The target is a germin-like protein from Malpighiales.

Target sequence: MNSTLFFCIFLSTCIDICLSDSDNLQDTCPTATTGKQTVFINGFPCKNPNSIVASDFKSSKLSRPGLNTLGLSIARTDLEVNGLMVPHSHPRASEMFFVSTGVVIAGFIDTQTKLFQKTLKAGEVFVFPQGLLHFCINDGFNSAVVFSVLNSQNPGVVKIADAIV

Starting antibody Fv (numbered sequentially along each chain, its residues always marked VH or VL): VH: EVQLLESGGGLVQPGGSLRLSCAASGFTVSDDIMSWVRQAPGKGLEWVSAILPRSGDTYYADSVKGRFTISRDNSKNTLYLQMNSLRAEDTAVYYCARTKYYGGKRDELWGRGTLVTVSS VL: QSVLTQPPSVSAAPGQKVTISCSGSSSVSDDDKFSWYQQLPGTAPKLLIYDNNKRPSGIPDRFSGSKSGTSATLGITGLQTGDEADYYCGTALYKTETPVFGGGTKLTVL

In silico complex, binder last:
Amino acid sequence: MNSTLFFCIFLSTCIDICLSDSDNLQDTCPTATTGKQTVFINGFPCKNPNSIVASDFKSSKLSRPGLNTLGLSIARTDLEVNGLMVPHSHPRASEMFFVSTGVVIAGFIDTQTKLFQKTLKAGEVFVFPQGLLHFCINDGFNSAVVFSVLNSQNPGVVKIADAIV
Amino acid sequence: EVQLLESGGGLVQPGGSLRLSCAASGFTVSDDIMSWVRQAPGKGLEWVSAILPRSGDTYYADSVKGRFTISRDNSKNTLYLQMNSLRAEDTAVYYCARTKYYGGKRDELWGRGTLVTVSS
Amino acid sequence: QSVLTQPPSVSAAPGQKVTISCSGSSSVSDDDKFSWYQQLPGTAPKLLIYDNNKRPSGIPDRFSGSKSGTSATLGITGLQTGDEADYYCGTALYKTETPVFGGGTKLTVL
Repeated sequence: MNSTLFFCIFLSTCIDICLSDSDNLQDTCPTATTGKQTVFINGFPCKNPNSIVASDFKSSKLSRPGLNTLGLSIARTDLEVNGLMVPHSHPRASEMFFVSTGVVIAGFIDTQTKLFQKTLKAGEVFVFPQGLLHFCINDGFNSAVVFSVLNSQNPGVVKIADAIV
Repeated sequence: EVQLLESGGGLVQPGGSLRLSCAASGFTVSDDIMSWVRQAPGKGLEWVSAILPRSGDTYYADSVKGRFTISRDNSKNTLYLQMNSLRAEDTAVYYCARTKYYGGKRDELWGRGTLVTVSS
Repeated sequence: QSVLTQPPSVSAAPGQKVTISCSGSSSVSDDDKFSWYQQLPGTAPKLLIYDNNKRPSGIPDRFSGSKSGTSATLGITGLQTGDEADYYCGTALYKTETPVFGGGTKLTVL
């Protein structure tokens, strides 16, 4: 095997990748609804870069609308007093759980069935590791408002309560 | 059937201590928010303290913080209020109350109250 | 200053309607929810209204509640002599996670 030839092939490949990423990568991919598609990210067609405007980045919904390069999602959950977010998991994301108002018990169960649980007050954050079963319950005097940030635009959901008899 | 019964009130000197009890029947004291509310003679209601059902976190009015301690004993199904460093302004009827939320609906259960008099 | 302010007294004739106001101080936010309590002479308080306008089981619909900003109103229609009592508004403040009561309003049925 010729080491010089092998080294030259690797160097050429690295240079091409770097140039392609810097020259042709759109920093953003608002979903194209019409027209000619030249770039697809995660299977979604991107708008022509010359037609992107500020409103393409606004959403009136908290779910992932049309921004294919975001890598994040955000959710708001309102819990009545004594309300339960039933145990579930996100196969493709970790979750940062923020209590905006109220007193909420949040917990997850690891793969060895160990429970990690804490009471959270307004302004506090808890992390649910990717793929682990987790839940929360409003233990306070008032309705609670919580926000979740997930490190995927498509985290997935698996609900165990639907499968249990 | 479902009841709360306060006890332990009485006459005590300023600076003294007293422990109120609230015996619960027909439900488990740790399932719902449990509270102490007081009413000085001829005056309005004043919330004193509460304990949250699952966390057991405790909350106090500023007027009693550092002097009163709410607790519960699940084996006796009883709520307590330990009152230390009592003052004349602590003279009141002390009520035990349960606040239950179920399916977005709220029910409350109140005891009859127990009188605490702080007087020389 | 009181967190919740109520008029000291109100009166109305049997069969009439009365309203009782409850004004929140700057400690009360627009998101705080109000409750109302009735205290008949010599008895413990009873919950009449929660979450601004909801009635517990067993409370007749002639008792109603409403909220405007940081203020709440209890309405009683078809007044009966048995409605003569002290009425308290209350809330659990989001900012401090603490319940508070108003000073109370004495209803006289003339």

All structures and all gains or losses in binding below were computed, and none was checked by experiment.

The first mutant changed VL Ala92 to Asn in CDR-L3, where the alanine's backbone hydrogen-bonded to the target's Asn142. It was predicted to bind about as well as the starting design, which remained the template. The asparagine kept that bond and reached Phe141, but VL Lys33 lost its hydrogen bond to Ser143, so gain and loss may have cancelled.

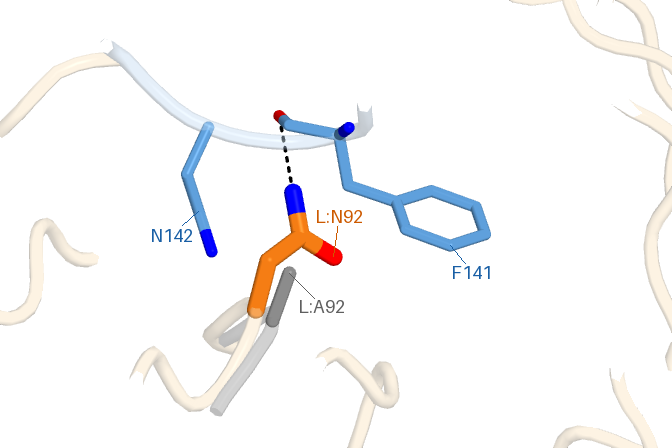
VL Ala92 to Asn beside Phe141 and Asn142, with the old side chain gray, the new one orange and target residues blue. Only one of the repeated predictions is pictured each time, with dashes for its possible hydrogen bonds; a bond that most other predictions lack is treated as absent in the text.

Next came VH Leu52 to Gly with VH Gly104 to Leu. The leucine, in CDR-H2, lay against Val103, Asp139, Gly140 and Phe141, and the CDR-H3 glycine's backbone bonded to Glu80. The pair was predicted to weaken binding greatly and was dropped. No reliable complex emerged. Removing a hydrophobic side chain or crowding a glycine site could each have been responsible.

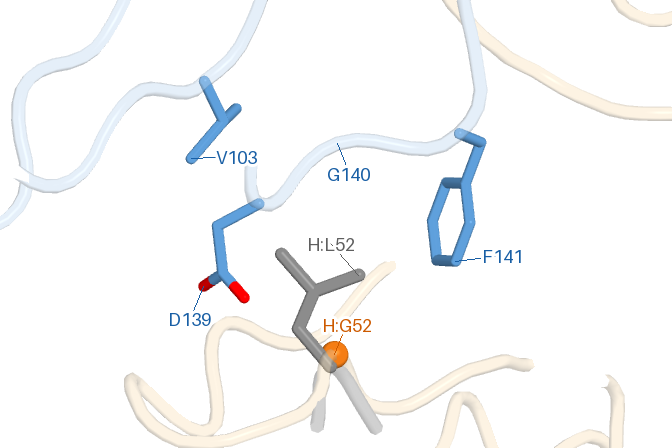
VH Leu52 to Gly, with Val103, Asp139, Gly140 and Phe141.

VH Tyr59 to Asp replaced a CDR-H2 ring that rested on Phe141. This mutant was predicted to bind far worse, and the template stood. Its docking was too uncertain to read contacts from, but a short, charged side chain is probably a poor partner for a phenyl ring.

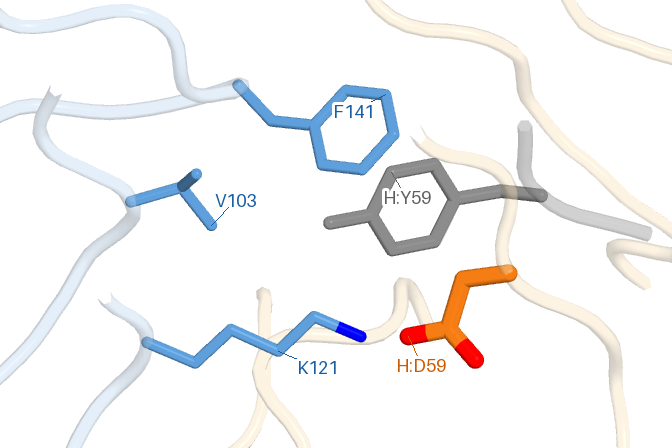
VH Tyr59 to Asp, with Val103, Lys121 and Phe141.

VH Pro53 to His was combined with VL Lys33 to Phe. The proline had touched Asp139, and the CDR-L1 lysine had hydrogen-bonded to Ser143. The combination was computed to be highly unfavorable and was set aside. Phenylalanine cannot make the lysine's bond, but without a dependable model neither substitution could be singled out.

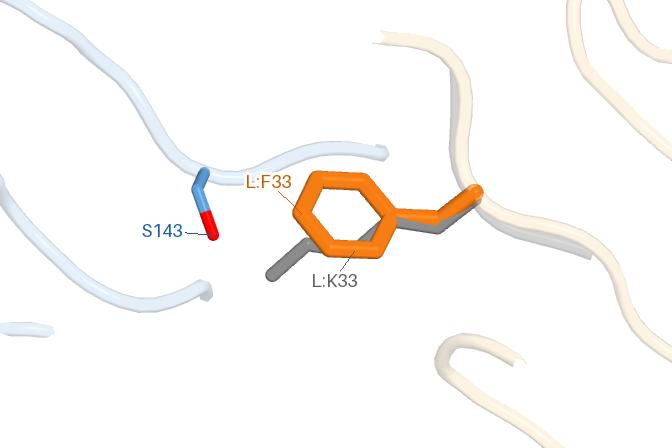
VL Lys33 to Phe near Ser143, with the mutant laid onto the template's pose.

VH Arg54 to Tyr altered a well-connected CDR-H2 residue. The arginine formed a salt bridge and a backbone bond with Asp139, hydrogen-bonded to Asn82, and lay across Ile105 and Ile137. The substitution was predicted to strengthen binding, and this mutant became the template. Tyrosine gave up the salt bridge and the Asn82 bond, but kept the backbone bond and both isoleucine contacts while hydrogen-bonding to Gln117. A ring with a polar tip probably suited this partly hydrophobic patch better than a charge did.

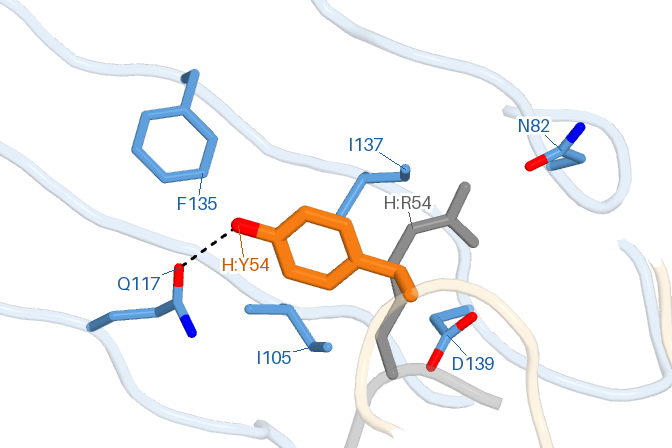
VH Arg54 to Tyr among Asn82, Ile105, Gln117, Phe135, Ile137 and Asp139.

The following mutant carried VH Ile33 to Phe and VH Asp57 to Glu. The CDR-H1 isoleucine sat against Phe141, whereas the aspartate only grazed Thr119. Much weaker binding was predicted, so neither was kept. No trustworthy arrangement was found. A larger ring may have crowded Phe141, though the glutamate could also have contributed.

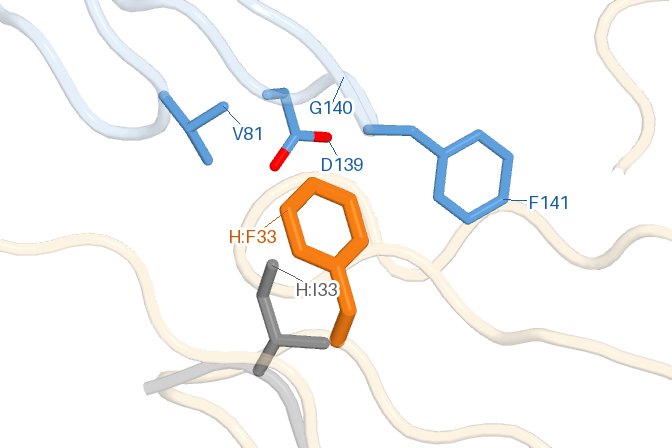
VH Ile33 to Phe, with Val81, Asp139, Gly140 and Phe141.

VH Pro53 to Arg was then paired with VL Tyr94 to Val. The proline by now only brushed Asp139, while the CDR-L3 tyrosine contacted Thr101, Gly102 and Asn142 and hydrogen-bonded to Ser143. This mutant was predicted to bind better and took over as the template. The arginine reached Asn82, and VH Tyr54 moved its hydrogen bond from Gln117 to Asn82. Valine still touched Thr101 and Asn142, but the bonds to Ser143 disappeared, including that from VL Lys33. Closer engagement of Asn82 may have outweighed that loss, although the substitutions were not separated here.

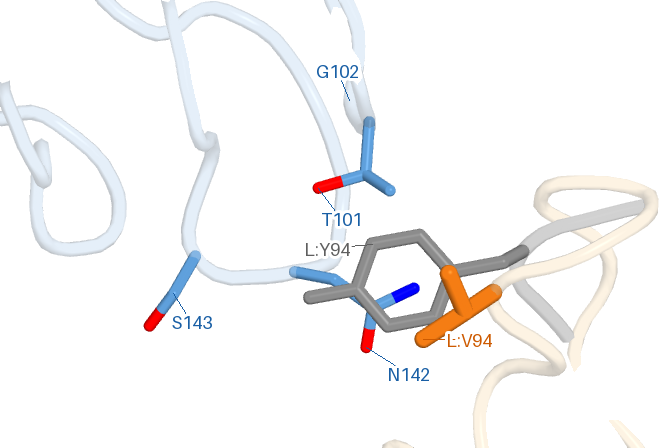
VL Tyr94 to Val, with Thr101, Gly102, Asn142 and Ser143.

VL Pro99 to Tyr changed a CDR-L3 residue that lay against Phe141. It was computed to be strongly unfavorable and went no further. The tyrosine found no lasting contact, VH Ala50 lost Phe141, and VL Glu97 left Gly102 and Val103. VL Asp51 also ended up near the similarly charged Glu80. The bulky ring seemed to have disturbed the fit around Phe141.

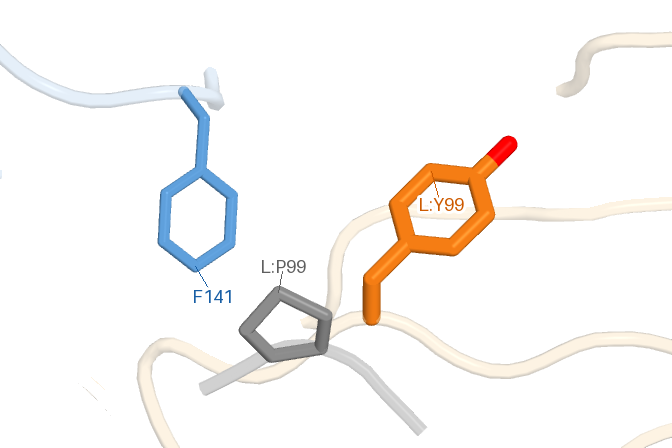
VL Pro99 to Tyr beside Phe141.

VL Ala92 to Asn was tried again, with VL Lys95 to Asp. In this template the alanine touched Phe141 as well as bonding to Asn142, and the lysine had no stable target contact. The mutant was predicted to bind worse and was not adopted. Asparagine reproduced the alanine's contacts and the aspartate made none, so the contacts did not explain the decline. An indirect effect of the charge reversal was possible.

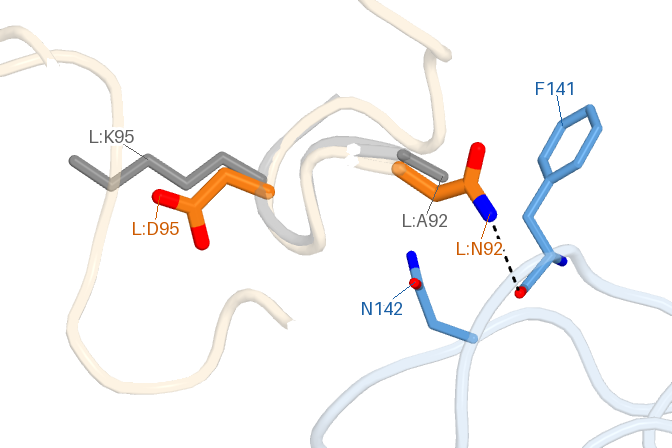
VL Ala92 to Asn and VL Lys95 to Asp, with Phe141 and Asn142.

Another mutant joined VH Arg53 to Glu with VH Gly104 to Arg. The original arginine leaned on Asn82, and the glycine supplied the backbone bond to Glu80. Together they were predicted to weaken binding sharply, leaving the template unchanged. The complex could not be modelled with confidence. Glutamate may have been repelled by Asp139, or VH position 104 may have lacked room for a large side chain, as the earlier leucine mutant also hinted.

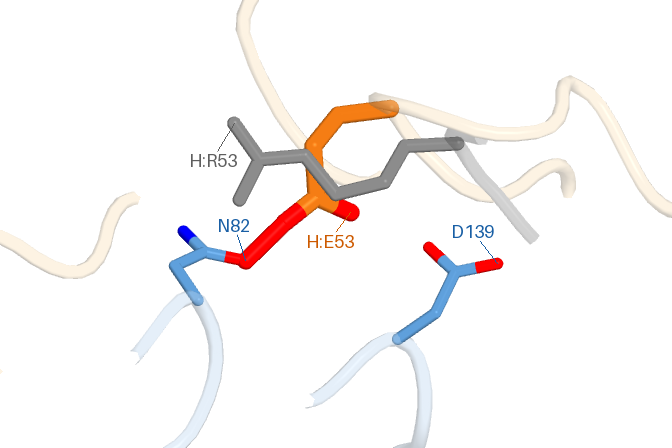
VH Arg53 to Glu, with Asn82 and Asp139.

VL Asp31 to Glu lengthened a CDR-L1 side chain that had no consistent contact with the target. Predicted binding was essentially unchanged, and the aspartate stayed. Glutamate just reached Thr101, apparently too lightly to matter.

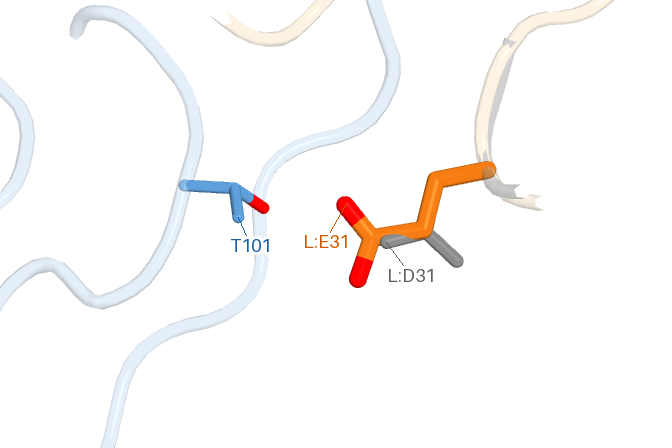
VL Asp31 to Glu near Thr101.

VH Thr99 to Asp was tested alongside VL Ala92 to Asn. The CDR-H3 threonine had no regular target contact, while the alanine met Phe141 and Asn142. This pair was computed to be favorable and became the template. Asparagine preserved the alanine's contacts, and the aspartate did not engage the target, but nearby VH Tyr102 now settled against Asn82. The aspartate may have repositioned CDR-H3, though it was never tested alone.

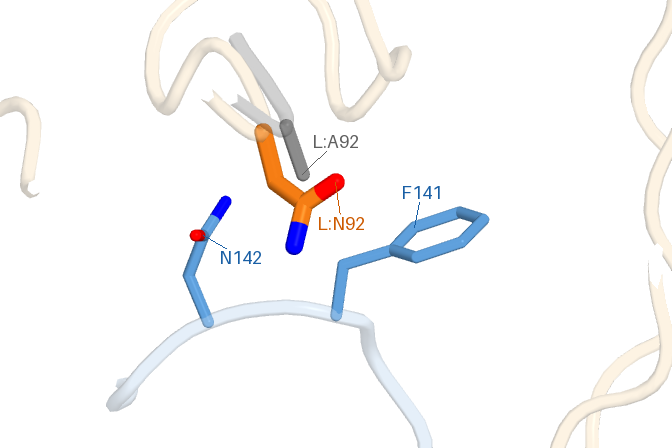
VL Ala92 to Asn, with Phe141 and Asn142.

VH Leu52 to Pro came with VH Tyr54 to Ser. The leucine contacted Asp139 and Phe141, and the tyrosine covered Ile105 and Ile137 while bonding to Asn82 and Asp139. The mutant was predicted to bind much worse and was discarded. Proline touched only Asp139, and serine hydrogen-bonded to it but reached neither isoleucine. VH Arg53 and VH Ser55 also lost their backbone bonds to Asp139, suggesting a distorted loop as well as lost hydrophobic contact.

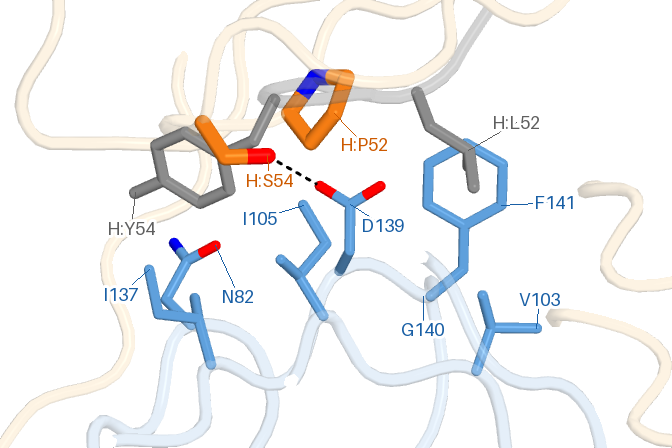
VH Tyr54 to Ser and VH Leu52 to Pro, with Asn82, Val103, Ile105, Ile137 and Asp139 to Phe141.

VH Tyr54 to Phe and VH Tyr101 to Phe each removed a hydroxyl. VH Tyr54 hydrogen-bonded to Asn82 from its place over the isoleucines, while VH Tyr101 lay on Val81 and bonded to Asn82 through its backbone. The pair was predicted to weaken binding severely and was not retained. VH Phe101 kept the tyrosine's contacts, but VH Phe54 and VH Tyr102 both lost Asn82. That pointed to the hydroxyl at VH position 54, without isolating it.

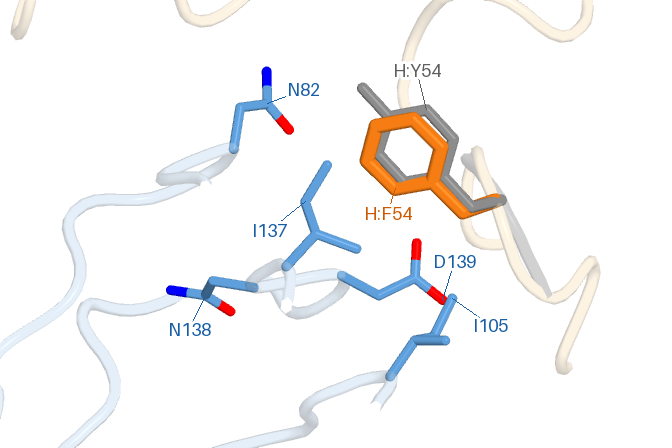
VH Tyr54 to Phe, with Asn82, Ile105, Ile137, Asn138 and Asp139.

VH Arg53 to Pro restored the starting residue. In this template the arginine rested on Asn82, bonded to Asp139 through its own backbone, and also bonded to that residue's backbone. The reversion was computed to be very unfavorable, so arginine stayed. Proline, which has no backbone NH, lost the Asp139 bonds and only skimmed Asn82. VH Tyr54, VH Tyr101 and VH Tyr102 lost their bonds or packing with Asn82 too, suggesting that the arginine supported this whole cluster.

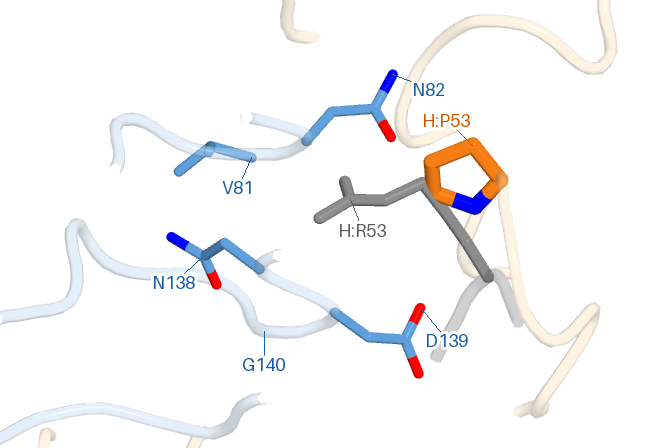
VH Arg53 to Pro, with Val81, Asn82, Asn138, Asp139 and Gly140.

The best design carried VH Pro53 to Arg, VH Arg54 to Tyr, VH Thr99 to Asp, VL Ala92 to Asn and VL Tyr94 to Val. It was predicted to bind far better than the start, with a confidently modelled interface.

Final sequence: VH: EVQLLESGGGLVQPGGSLRLSCAASGFTVSDDIMSWVRQAPGKGLEWVSAILRYSGDTYYADSVKGRFTISRDNSKNTLYLQMNSLRAEDTAVYYCARDKYYGGKRDELWGRGTLVTVSS VL: QSVLTQPPSVSAAPGQKVTISCSGSSSVSDDDKFSWYQQLPGTAPKLLIYDNNKRPSGIPDRFSGSKSGTSATLGITGLQTGDEADYYCGTNLVKTETPVFGGGTKLTVL

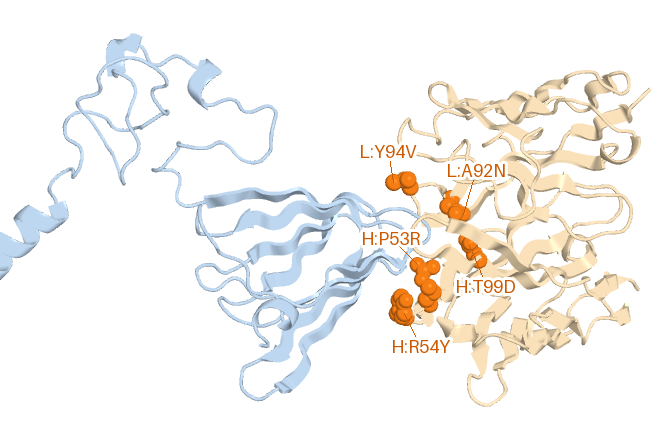
The final complex, with the target pale blue, the binder pale orange and side chains that differ from the start as orange spheres.

The predictions favor a binder that surrounds the target's Phe141 with snug, largely hydrophobic side chains, here VH Ile33, VH Ala50, VH Leu52, VH Tyr59 and VL Pro99. They also favor hydrogen bonds from CDR-H2 to Asp139 and close contact with Asn82, provided by VH Arg53, VH Tyr54, VH Ser55 and the CDR-H3 tyrosines. VH position 54 appears to need a ring to cover Ile105 and Ile137 and a hydroxyl to reach Asn82. VH Gly104 and VL Asn92 add backbone bonds to Glu80 and Asn142, and a compact valine suffices at VL position 94. The Ser143 bonds and the original Asp139 salt bridge look dispensable.

The predictions argue against charge or much added bulk around Phe141, and against proline at VH position 53. With less certainty, since these came from paired substitutions, they also disfavor shrinking VH Leu52, putting an acid at VH position 53 or enlarging VH Gly104.